Designing a nanobody against a bacterial phosphopantetheine-binding protein

An exposed phenylalanine stands out on this bacterial phosphopantetheine-binding protein, in a largely helical site where leucines and methionines lie beside acidic residues. All structures and binding outcomes here come from computation, and none from measurement.

Target sequence: MNDTPASSTLLAIKNIVARIKRKPELAHSLADTADLIDEVGLDSLEMLQFMLELEESLNILIDFDRLEFSSLRSIQQLAGLLDTMPRRMPATGAV

Starting nanobody: EVQLVESGGGLVQPGGSLRLSCVGSGRVVIIKDWGWYRQAPGQEPEFLARISLKGDTDYADSVKGRFTISRDLAKSTVYLQMDYLKPEDTAVYYCNAGLLGSRGEAWGQGTQVTVSS

Folding the sequences together gives this model.
């Protein structure tokens, strides 16, 4: 994919971070390699909110066992990891 | 870098209740789930309950319906509400945290619960 992962998943990450931190400018000012832990500084509640909003926005199921600490230190790496996660099945779908 | 400290243990009569707390400190943002275990003298550790970051819970059959796990992410704290306690619930209770990726787990030092008849 040419620019698709960088343009859609990465933009979703930046927009969600901006919303959670209540700093709209972050949607544009965050570097592609921004560190969510030491630079942005998400706490545990913010991390939960972030992950839930990502699942909704991207229609994915995040596998927390596959989340490496290093992926949270670069939103570009996180975007790449999220692109490998299974799509969310509708709650009313045939299970 | 993640430390866990349990509290709330003590002596209680059969049929009574206790609420255990486990406070995390350090880089707690890397915790993906929390669990409670117990160990009586001379026995293997026993899994009791687990709660995920998203709030999904799992219980051992031996305590289902009597024990309830919960957490307060803002306080970095997990709880175990224990109701209808029996003498066989007497043990040291341990808090456990599973860490993101392959970073393993963290354990508390334990809190004693004694149910005397």
């Amino acid at each position: 994919m040419n620019d698709t992962p960088a343009s859609s998943t990465l933009l979703a990450i930046k927009n969600i971070v901006a919303r959670i931190k209540r700093k709209p400018e972050l949607a544009h000012s965050l570097a592609d390699t921004a560190d969510l832990i030491d630079e942005v500084g998400l706490d545990s509640l913010e991390m939960l909110q972030f992950m839930l909003e990502l699942e909704e926005s991207l229609n994915i199921l995040i596998d927390f066992d596959r989340l490496e600490f290093s992926s949270l230190r670069s939103i570009q790496q996180l975007a790449g990891l999220l692109d490998t996660m299974p799509r969310r099945m509708p709650a009313t779908g045939a299970v | 870098e993640v430390q866990l400290v349990e509290s709330g243990g003590g002596l209680v009569q059969p049929g009574g209740s206790l609420r255990l707390s486990c406070v995390g400190s350090g880089r707690v943002v890397i915790i993906k789930d929390w669990g409670w275990y117990r160990q009586a003298p001379g026995q293997e550790p026993e899994f009791l309950a687990r709660i995920s970051l998203k709030g999904d819970t799992d219980y051992a059959d031996s305590v289902k319906g009597r024990f309830t796990i919960s957490r307060d992410l803002a306080k970095s704290t997990v709880y175990l509400q224990m109701d209808y306690l029996k003498p066989e619930d007497t043990a040291v209770y341990y808090c456990n945290a599973g860490l993101l990726g392959s970073r393993g787990e963290a354990w508390g030092q334990g809190t004693q619960v004694t149910v005397s008849s």

That phenylalanine is the target's Phe64. Numbering is sequential along each chain and follows no antibody scheme. Every substitution is made in the binder, on the best design so far, called the baseline.

1. Binder Ile30 in CDR1 rests on target Phe69, while in CDR3 Leu100 meets target Leu67 and Ser102 grazes Glu68. Is the I30V, L100K, S102N variant predicted to bind worse? Result: Yes, far worse. No reliable complex emerges. Placing a charge against leucine may be costly, though the three effects cannot be separated.

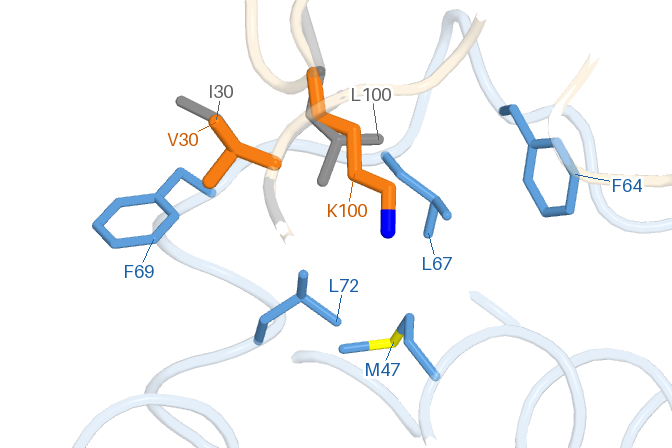
L100K and I30V, overlaid on the earlier pose near target Leu67 and Phe69, with old side chains gray, new ones orange and target residues blue. Dashes in these pictures mark polar contacts in a single prediction; only those that persist from model to model count as bonds in the text.

2. Binder Val29 in CDR1 touches target Ile37 and Met47. Lys54 in CDR2 lies against target Leu52 and Phe64 and forms a salt bridge with Glu55. Is predicted binding preserved, improved or reduced following V29M and K54H? Result: Reduced. The new contacts are uncertain. Mostly neutral histidine probably gives up the salt bridge, and methionine may fit less neatly than compact valine.

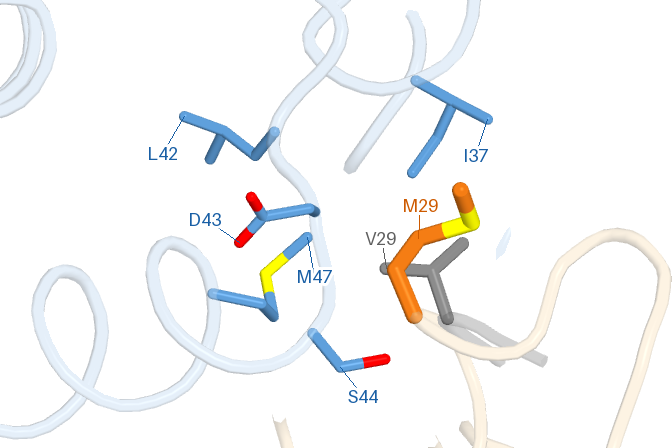
V29M beside target Ile37, Asp43 and Met47.

3. Binder Ile30 contacts target Phe69, and Gly101 in CDR3 shares a backbone hydrogen bond with target Leu67. If I30Y and G101K were the only differences, would predicted binding remain the same? Result: No, it would fall sharply. The binder has no dependable placement. One possibility is that the close backbone pairing needs glycine's small size and flexibility.

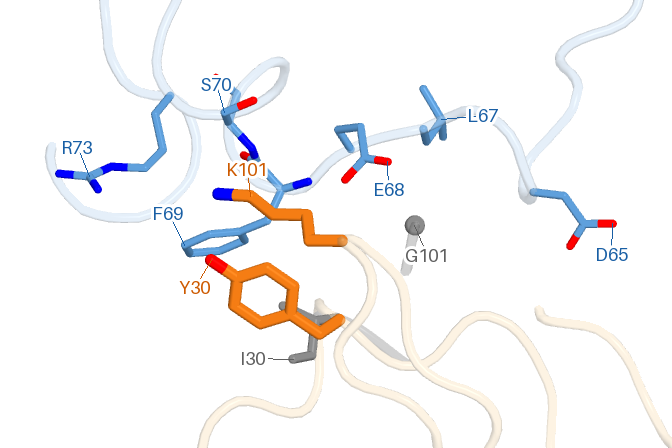
G101K and I30Y, overlaid on the earlier pose near target Leu67 and Phe69.

4. Binder Arg27 in CDR1 forms a salt bridge with target Asp38 and touches Phe69; binder Leu100 meets target Leu67. Is the R27L, L100F variant expected to bind less well than the baseline? Result: No, better, and it becomes the baseline. Leu27 keeps the Phe69 contact, and Phe100 reaches target Met47, Phe64, Leu67 and Leu72. Broader hydrophobic burial plausibly outweighs losing the salt bridge and binder Val29's contact with Ile37.

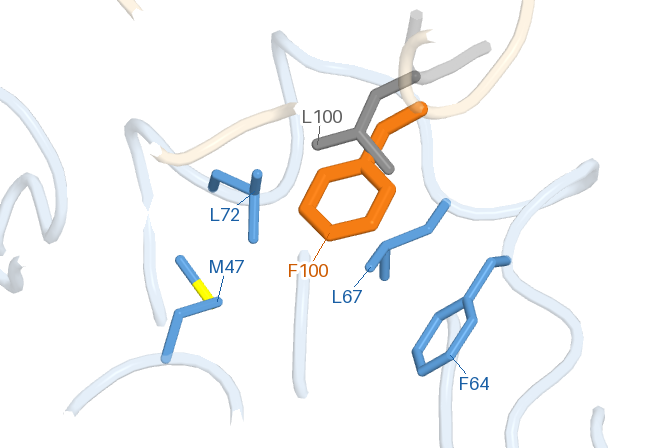
L100F among target Met47, Phe64, Leu67 and Leu72.

5. Binder Phe100 now occupies that hydrophobic patch, and Ile30 still touches target Phe69. Is the I30Y, F100M variant predicted to bind worse? Result: Yes, much worse. Without a trustworthy model of the complex, contacts cannot explain the loss or assign it to either substitution.

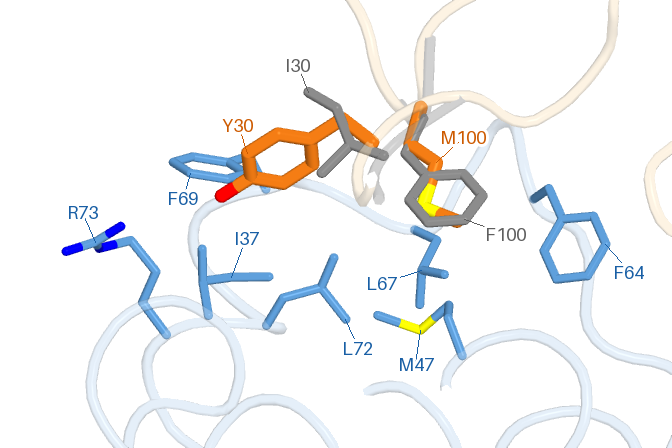
F100M and I30Y, overlaid on the earlier pose near target Phe64 and Phe69.

6. Binder Lys54 pairs with target Glu55 alongside Leu52 and Phe64, while binder Ile30 meets Phe69. Is predicted binding preserved, improved or reduced following I30Y and K54Y? Result: Greatly reduced. No clear binding arrangement appears. Its recurrence in poor variants suggests that I30Y is hard to accommodate in these surroundings, although it has not been tested alone.

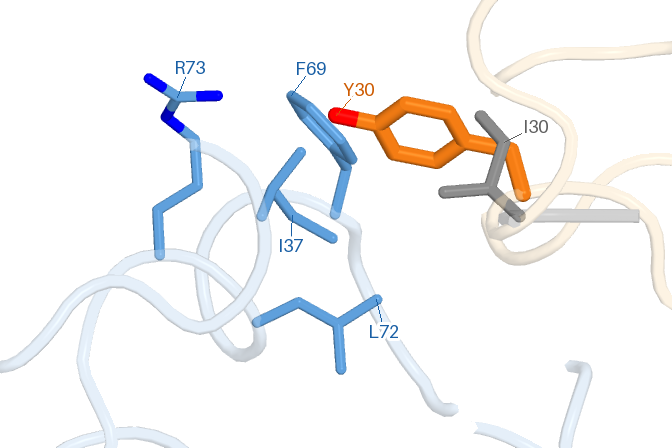
I30Y, overlaid on the earlier pose near target Ile37, Phe69, Leu72 and Arg73.

7. Binder Lys54 holds the salt bridge to target Glu55, and Phe100 covers the patch around target Met47. With only K54H and F100L changed, would predicted binding remain the same? Result: No, it would decrease. His54 hydrogen-bonds to Glu55 and touches Phe64 but leaves Leu52. Leu100 retains only target Phe64 and Leu67. Binder Ser102 gains a backbone hydrogen bond to target Glu68, while Val29 loses target Asp43. Thinner packing and the missing charge pair may both contribute.

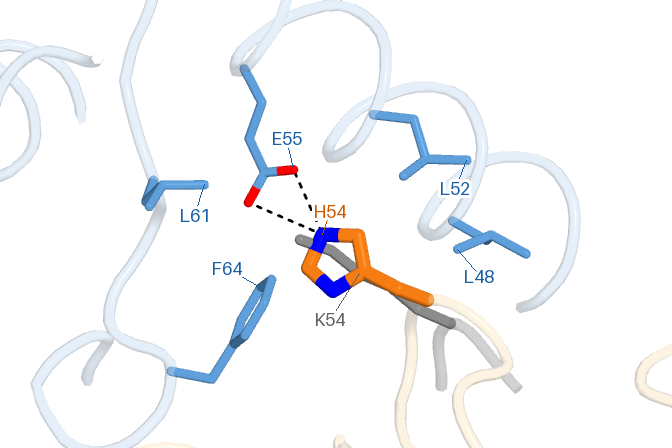
K54H beside target Leu52, Glu55 and Phe64.

8. Binder Lys54 again starts against target Leu52, Glu55 and Phe64, with Phe100 in its hydrophobic patch. Is the K54R, F100L variant expected to bind less well than the baseline? Result: Yes, less well. Arg54 keeps the salt bridge and Phe64, and hydrogen-bonds to target Ile62's backbone, but loses Leu52. Leu100 touches only target Leu67. The added polar contact apparently cannot repay the lost packing.

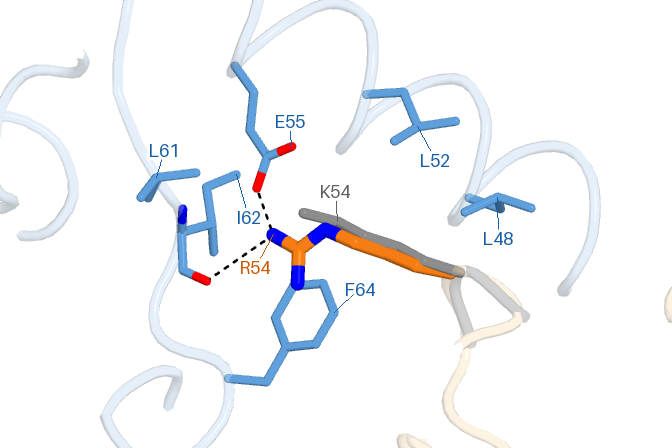
K54R beside target Glu55, Ile62 and Phe64.

9. Binder Lys54 offers target Glu55 a countercharge, and Phe100 contacts target Met47, Phe64, Leu67 and Leu72. Is the K54Y, F100M variant predicted to bind worse? Result: No, far better, and both substitutions join the baseline. Tyr54 spreads over target Leu48, Met51, Leu52, Glu55 and Phe64 and hydrogen-bonds to Glu55, while Met100 touches only Phe64. Tyrosine likely suits this spot by combining a broad ring with a polar tip, though the gain belongs to the pair. Each fares badly when partnered with I30Y instead.

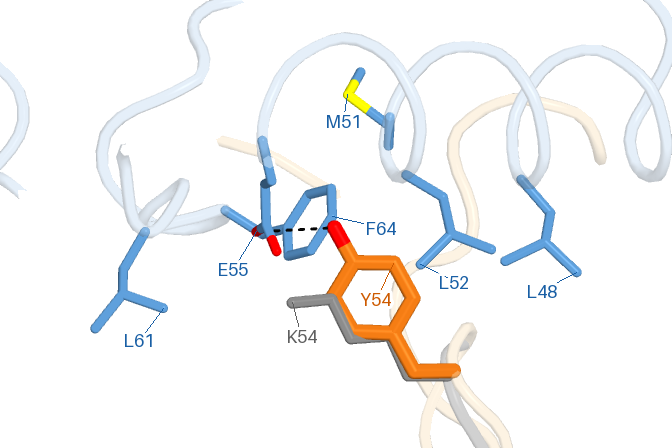
K54Y among target Leu48, Met51, Leu52, Glu55 and Phe64.

10. In CDR1, Val28 scarcely reaches target Ser44, and Ile30 leans on target Phe69. Is predicted binding preserved, improved or reduced following V28F and I30V? Result: Reduced. Phe28 settles against Ser44 and Val30 still meets Phe69, so the contacts do not explain the decline.

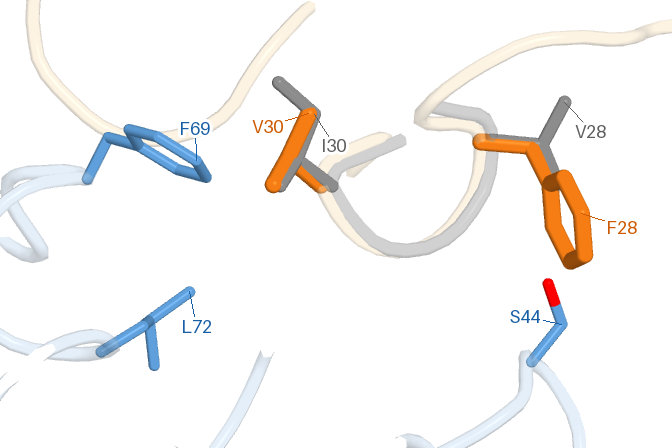
I30V and V28F near target Ser44 and Phe69.

11. Binder Leu27 touches target Phe69, and Tyr54 covers the target helix bearing Glu55. If L27P and Y54S were the only differences, would predicted binding remain the same? Result: No, it would drop steeply. The complex cannot be modelled with confidence. Serine is probably too short to replace the ring, and proline may distort CDR1.

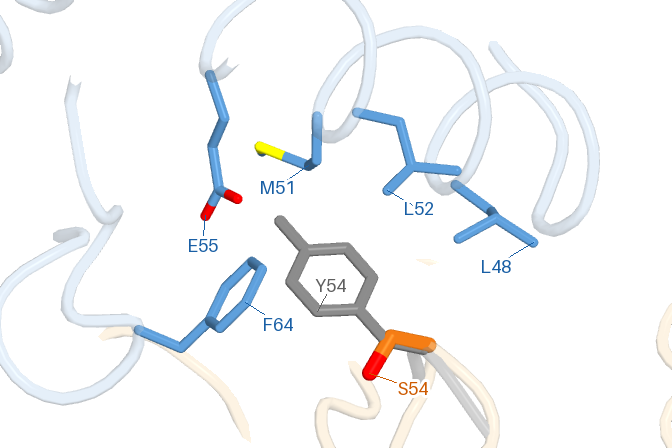
Y54S, overlaid on the earlier pose near target Met51, Leu52 and Glu55.

12. Binder Met100 touches target Phe64, and Gly101 bonds to the backbone of target Phe64 and Leu67. Is the M100K, G101K variant expected to bind less well than the baseline? Result: Yes, far less well. Its placement is unresolved. As in trials 1 and 3, lysine may bring charge into a nonpolar patch or disturb the backbone pairing.

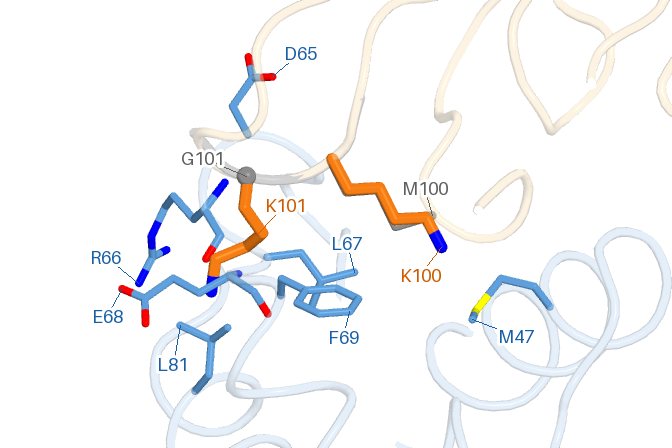
G101K and M100K, overlaid on the earlier pose near target Met47 and Leu67.

13. Binder Ile30 meets target Phe69, Tyr54 bonds to target Glu55, and Met100 rests on target Phe64. Is the I30F, Y54N, M100L variant predicted to bind worse? Result: Yes, far worse. No convincing complex forms. Asparagine can hydrogen-bond but lacks tyrosine's broad surface, one plausible cause among three changes.

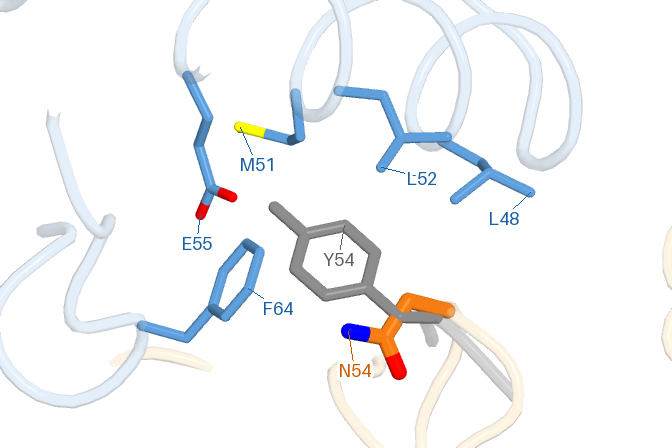
Y54N, overlaid on the earlier pose near target Leu48, Glu55 and Phe64.

14. Binder Lys32 in CDR1 lies on target Phe64 and forms a salt bridge with Asp65. Binder Tyr54 and Arg103 (CDR3) contact target Glu55 and Phe69, respectively. Is predicted binding preserved, improved or reduced following K32L, Y54D and R103T? Result: Severely reduced. New contacts cannot be assigned. Removing two positive charges and adding a negative one probably suits this acidic site poorly.

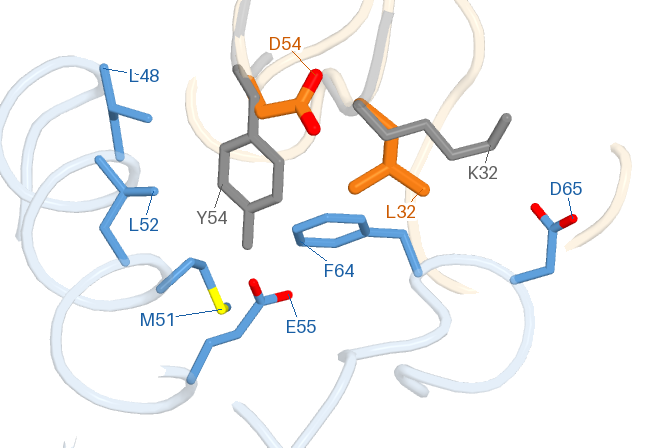
Y54D and K32L, overlaid on the earlier pose near target Glu55, Phe64 and Asp65.

15. Binder Ile30, Lys32 and Tyr54 engage target Phe69, Asp65 and Glu55, respectively. With only I30F, K32D and Y54F changed, would predicted binding remain the same? Result: No, it would decrease greatly. The model finds no reliable fit. Asp32 may repel Asp65, and Phe54 lacks the hydroxyl for bonding to Glu55, but neither effect is isolated.

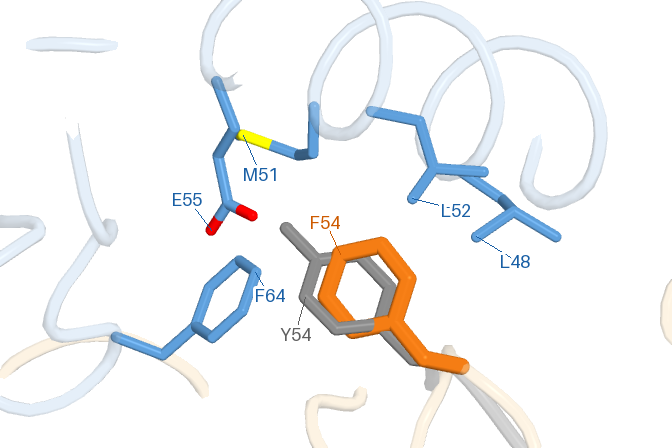
Y54F, overlaid on the earlier pose near target Leu52, Glu55 and Phe64.

16. Binder Ile30 and Arg103 both touch target Phe69, while Leu53 in CDR2 meets target Leu48 and Phe64. Is the I30Y, L53Y, R103G variant expected to bind less well than the baseline? Result: No, better, and all three carry forward. Tyr30 contacts target Ile37, Phe69 and Leu72 and hydrogen-bonds to Arg73. Tyr53 keeps leucine's partners, adds target Met51 and hydrogen-bonds to the backbone of Met47 and Leu48. Binder Gly103 only brushes Phe69, which gains binder Leu99 and loses Leu27. Removing Arg103 may make room for Tyr30, which would account for the earlier I30Y losses, though Tyr53 could also be responsible.

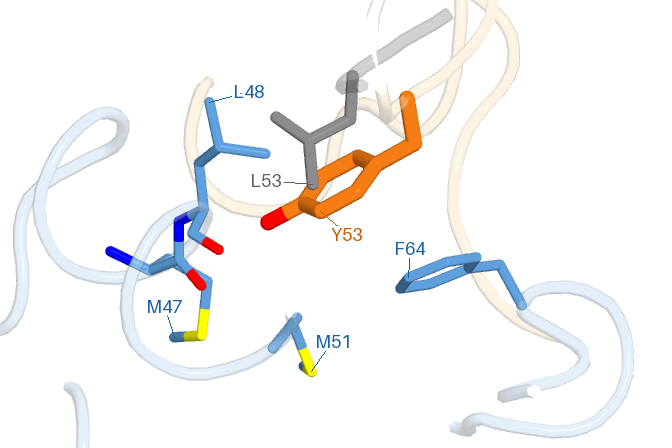
L53Y among target Met47, Leu48, Met51 and Phe64.

17. Binder Tyr30 bonds to target Arg73, Lys32 pairs with target Asp65, and Tyr53 bonds to the target's backbone. Is the Y30F, K32A, Y53M variant predicted to bind worse? Result: Yes, much worse. Its interface is too uncertain to read. All three substitutions remove polar groups, suggesting that nonpolar packing alone is insufficient.

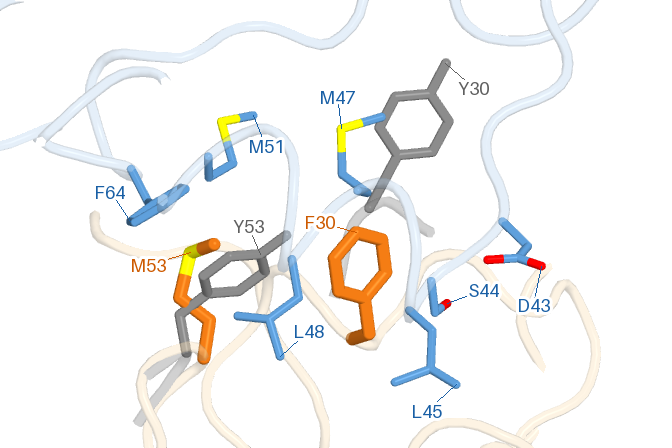
Y30F and Y53M, overlaid on the earlier pose with target Met47, Leu48 and Phe64.

18. Binder Tyr30 hydrogen-bonds to target Arg73, Gly101 to the backbone of target Phe64 and Leu67, and Ser102 to target Glu68. Is predicted binding preserved, improved or reduced following Y30F, G101K and S102K? Result: Greatly reduced. Phe30 keeps its packing, but all those hydrogen bonds disappear. Lys101 instead touches target Phe69, Lys102 pairs with target Asp65's backbone, and Met100 gains target Leu67. The CDR3 loop appears to slip out of register.

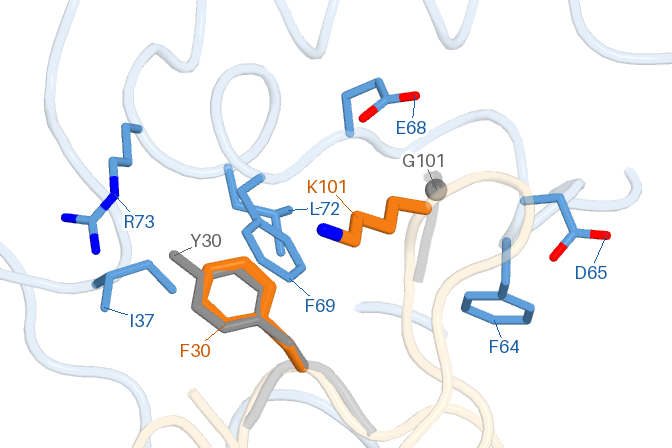
Y30F and G101K near target Phe64, Glu68, Phe69 and Arg73.

The best design comes from trial 16. It carries R27L, I30Y, L53Y, K54Y, L100M and R103G, has a confidently modelled interface, and is predicted to bind far better than the start.

Final sequence: EVQLVESGGGLVQPGGSLRLSCVGSGLVVYIKDWGWYRQAPGQEPEFLARISYYGDTDYADSVKGRFTISRDLAKSTVYLQMDYLKPEDTAVYYCNAGLMGSGGEAWGQGTQVTVSS

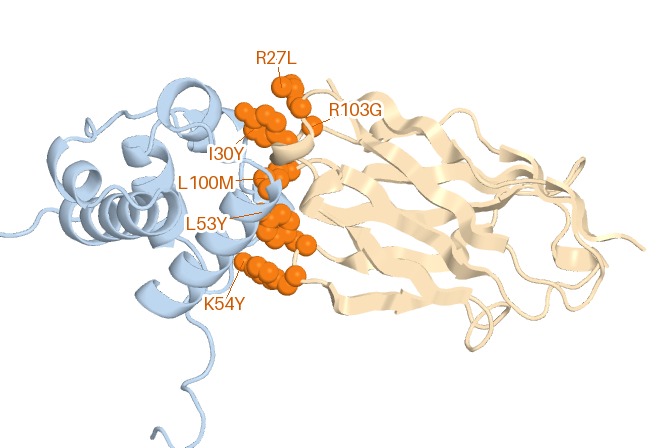
The final complex, with the target pale blue, the binder pale orange and side chains that differ from the start as orange spheres.

The predictions favor a binder that covers the hydrophobic surface around target Phe64 and Phe69 while bonding to its polar edges. Tyrosines at binder positions 53 and 54 do both along the target helix from Met47 to Glu55. Tyrosine at 30 does likewise at target Phe69 and Arg73, but is favored only in the company of Tyr53 and Gly103. Binder Lys32 complements target Asp65, while Val29, framework Leu73 and Leu99 add nonpolar packing. In CDR3, the preferred pattern is a hydrophobic residue at 100, glycine at 101 for backbone pairing, and serine at 102 facing target Glu68.

Because substitutions always come in groups, the warnings are inferences. The predictions argue against lysine at binder position 100 or 101, small or acidic residues at 54, losing the positive charge at 32, and stripping the hydroxyls from the interface tyrosines.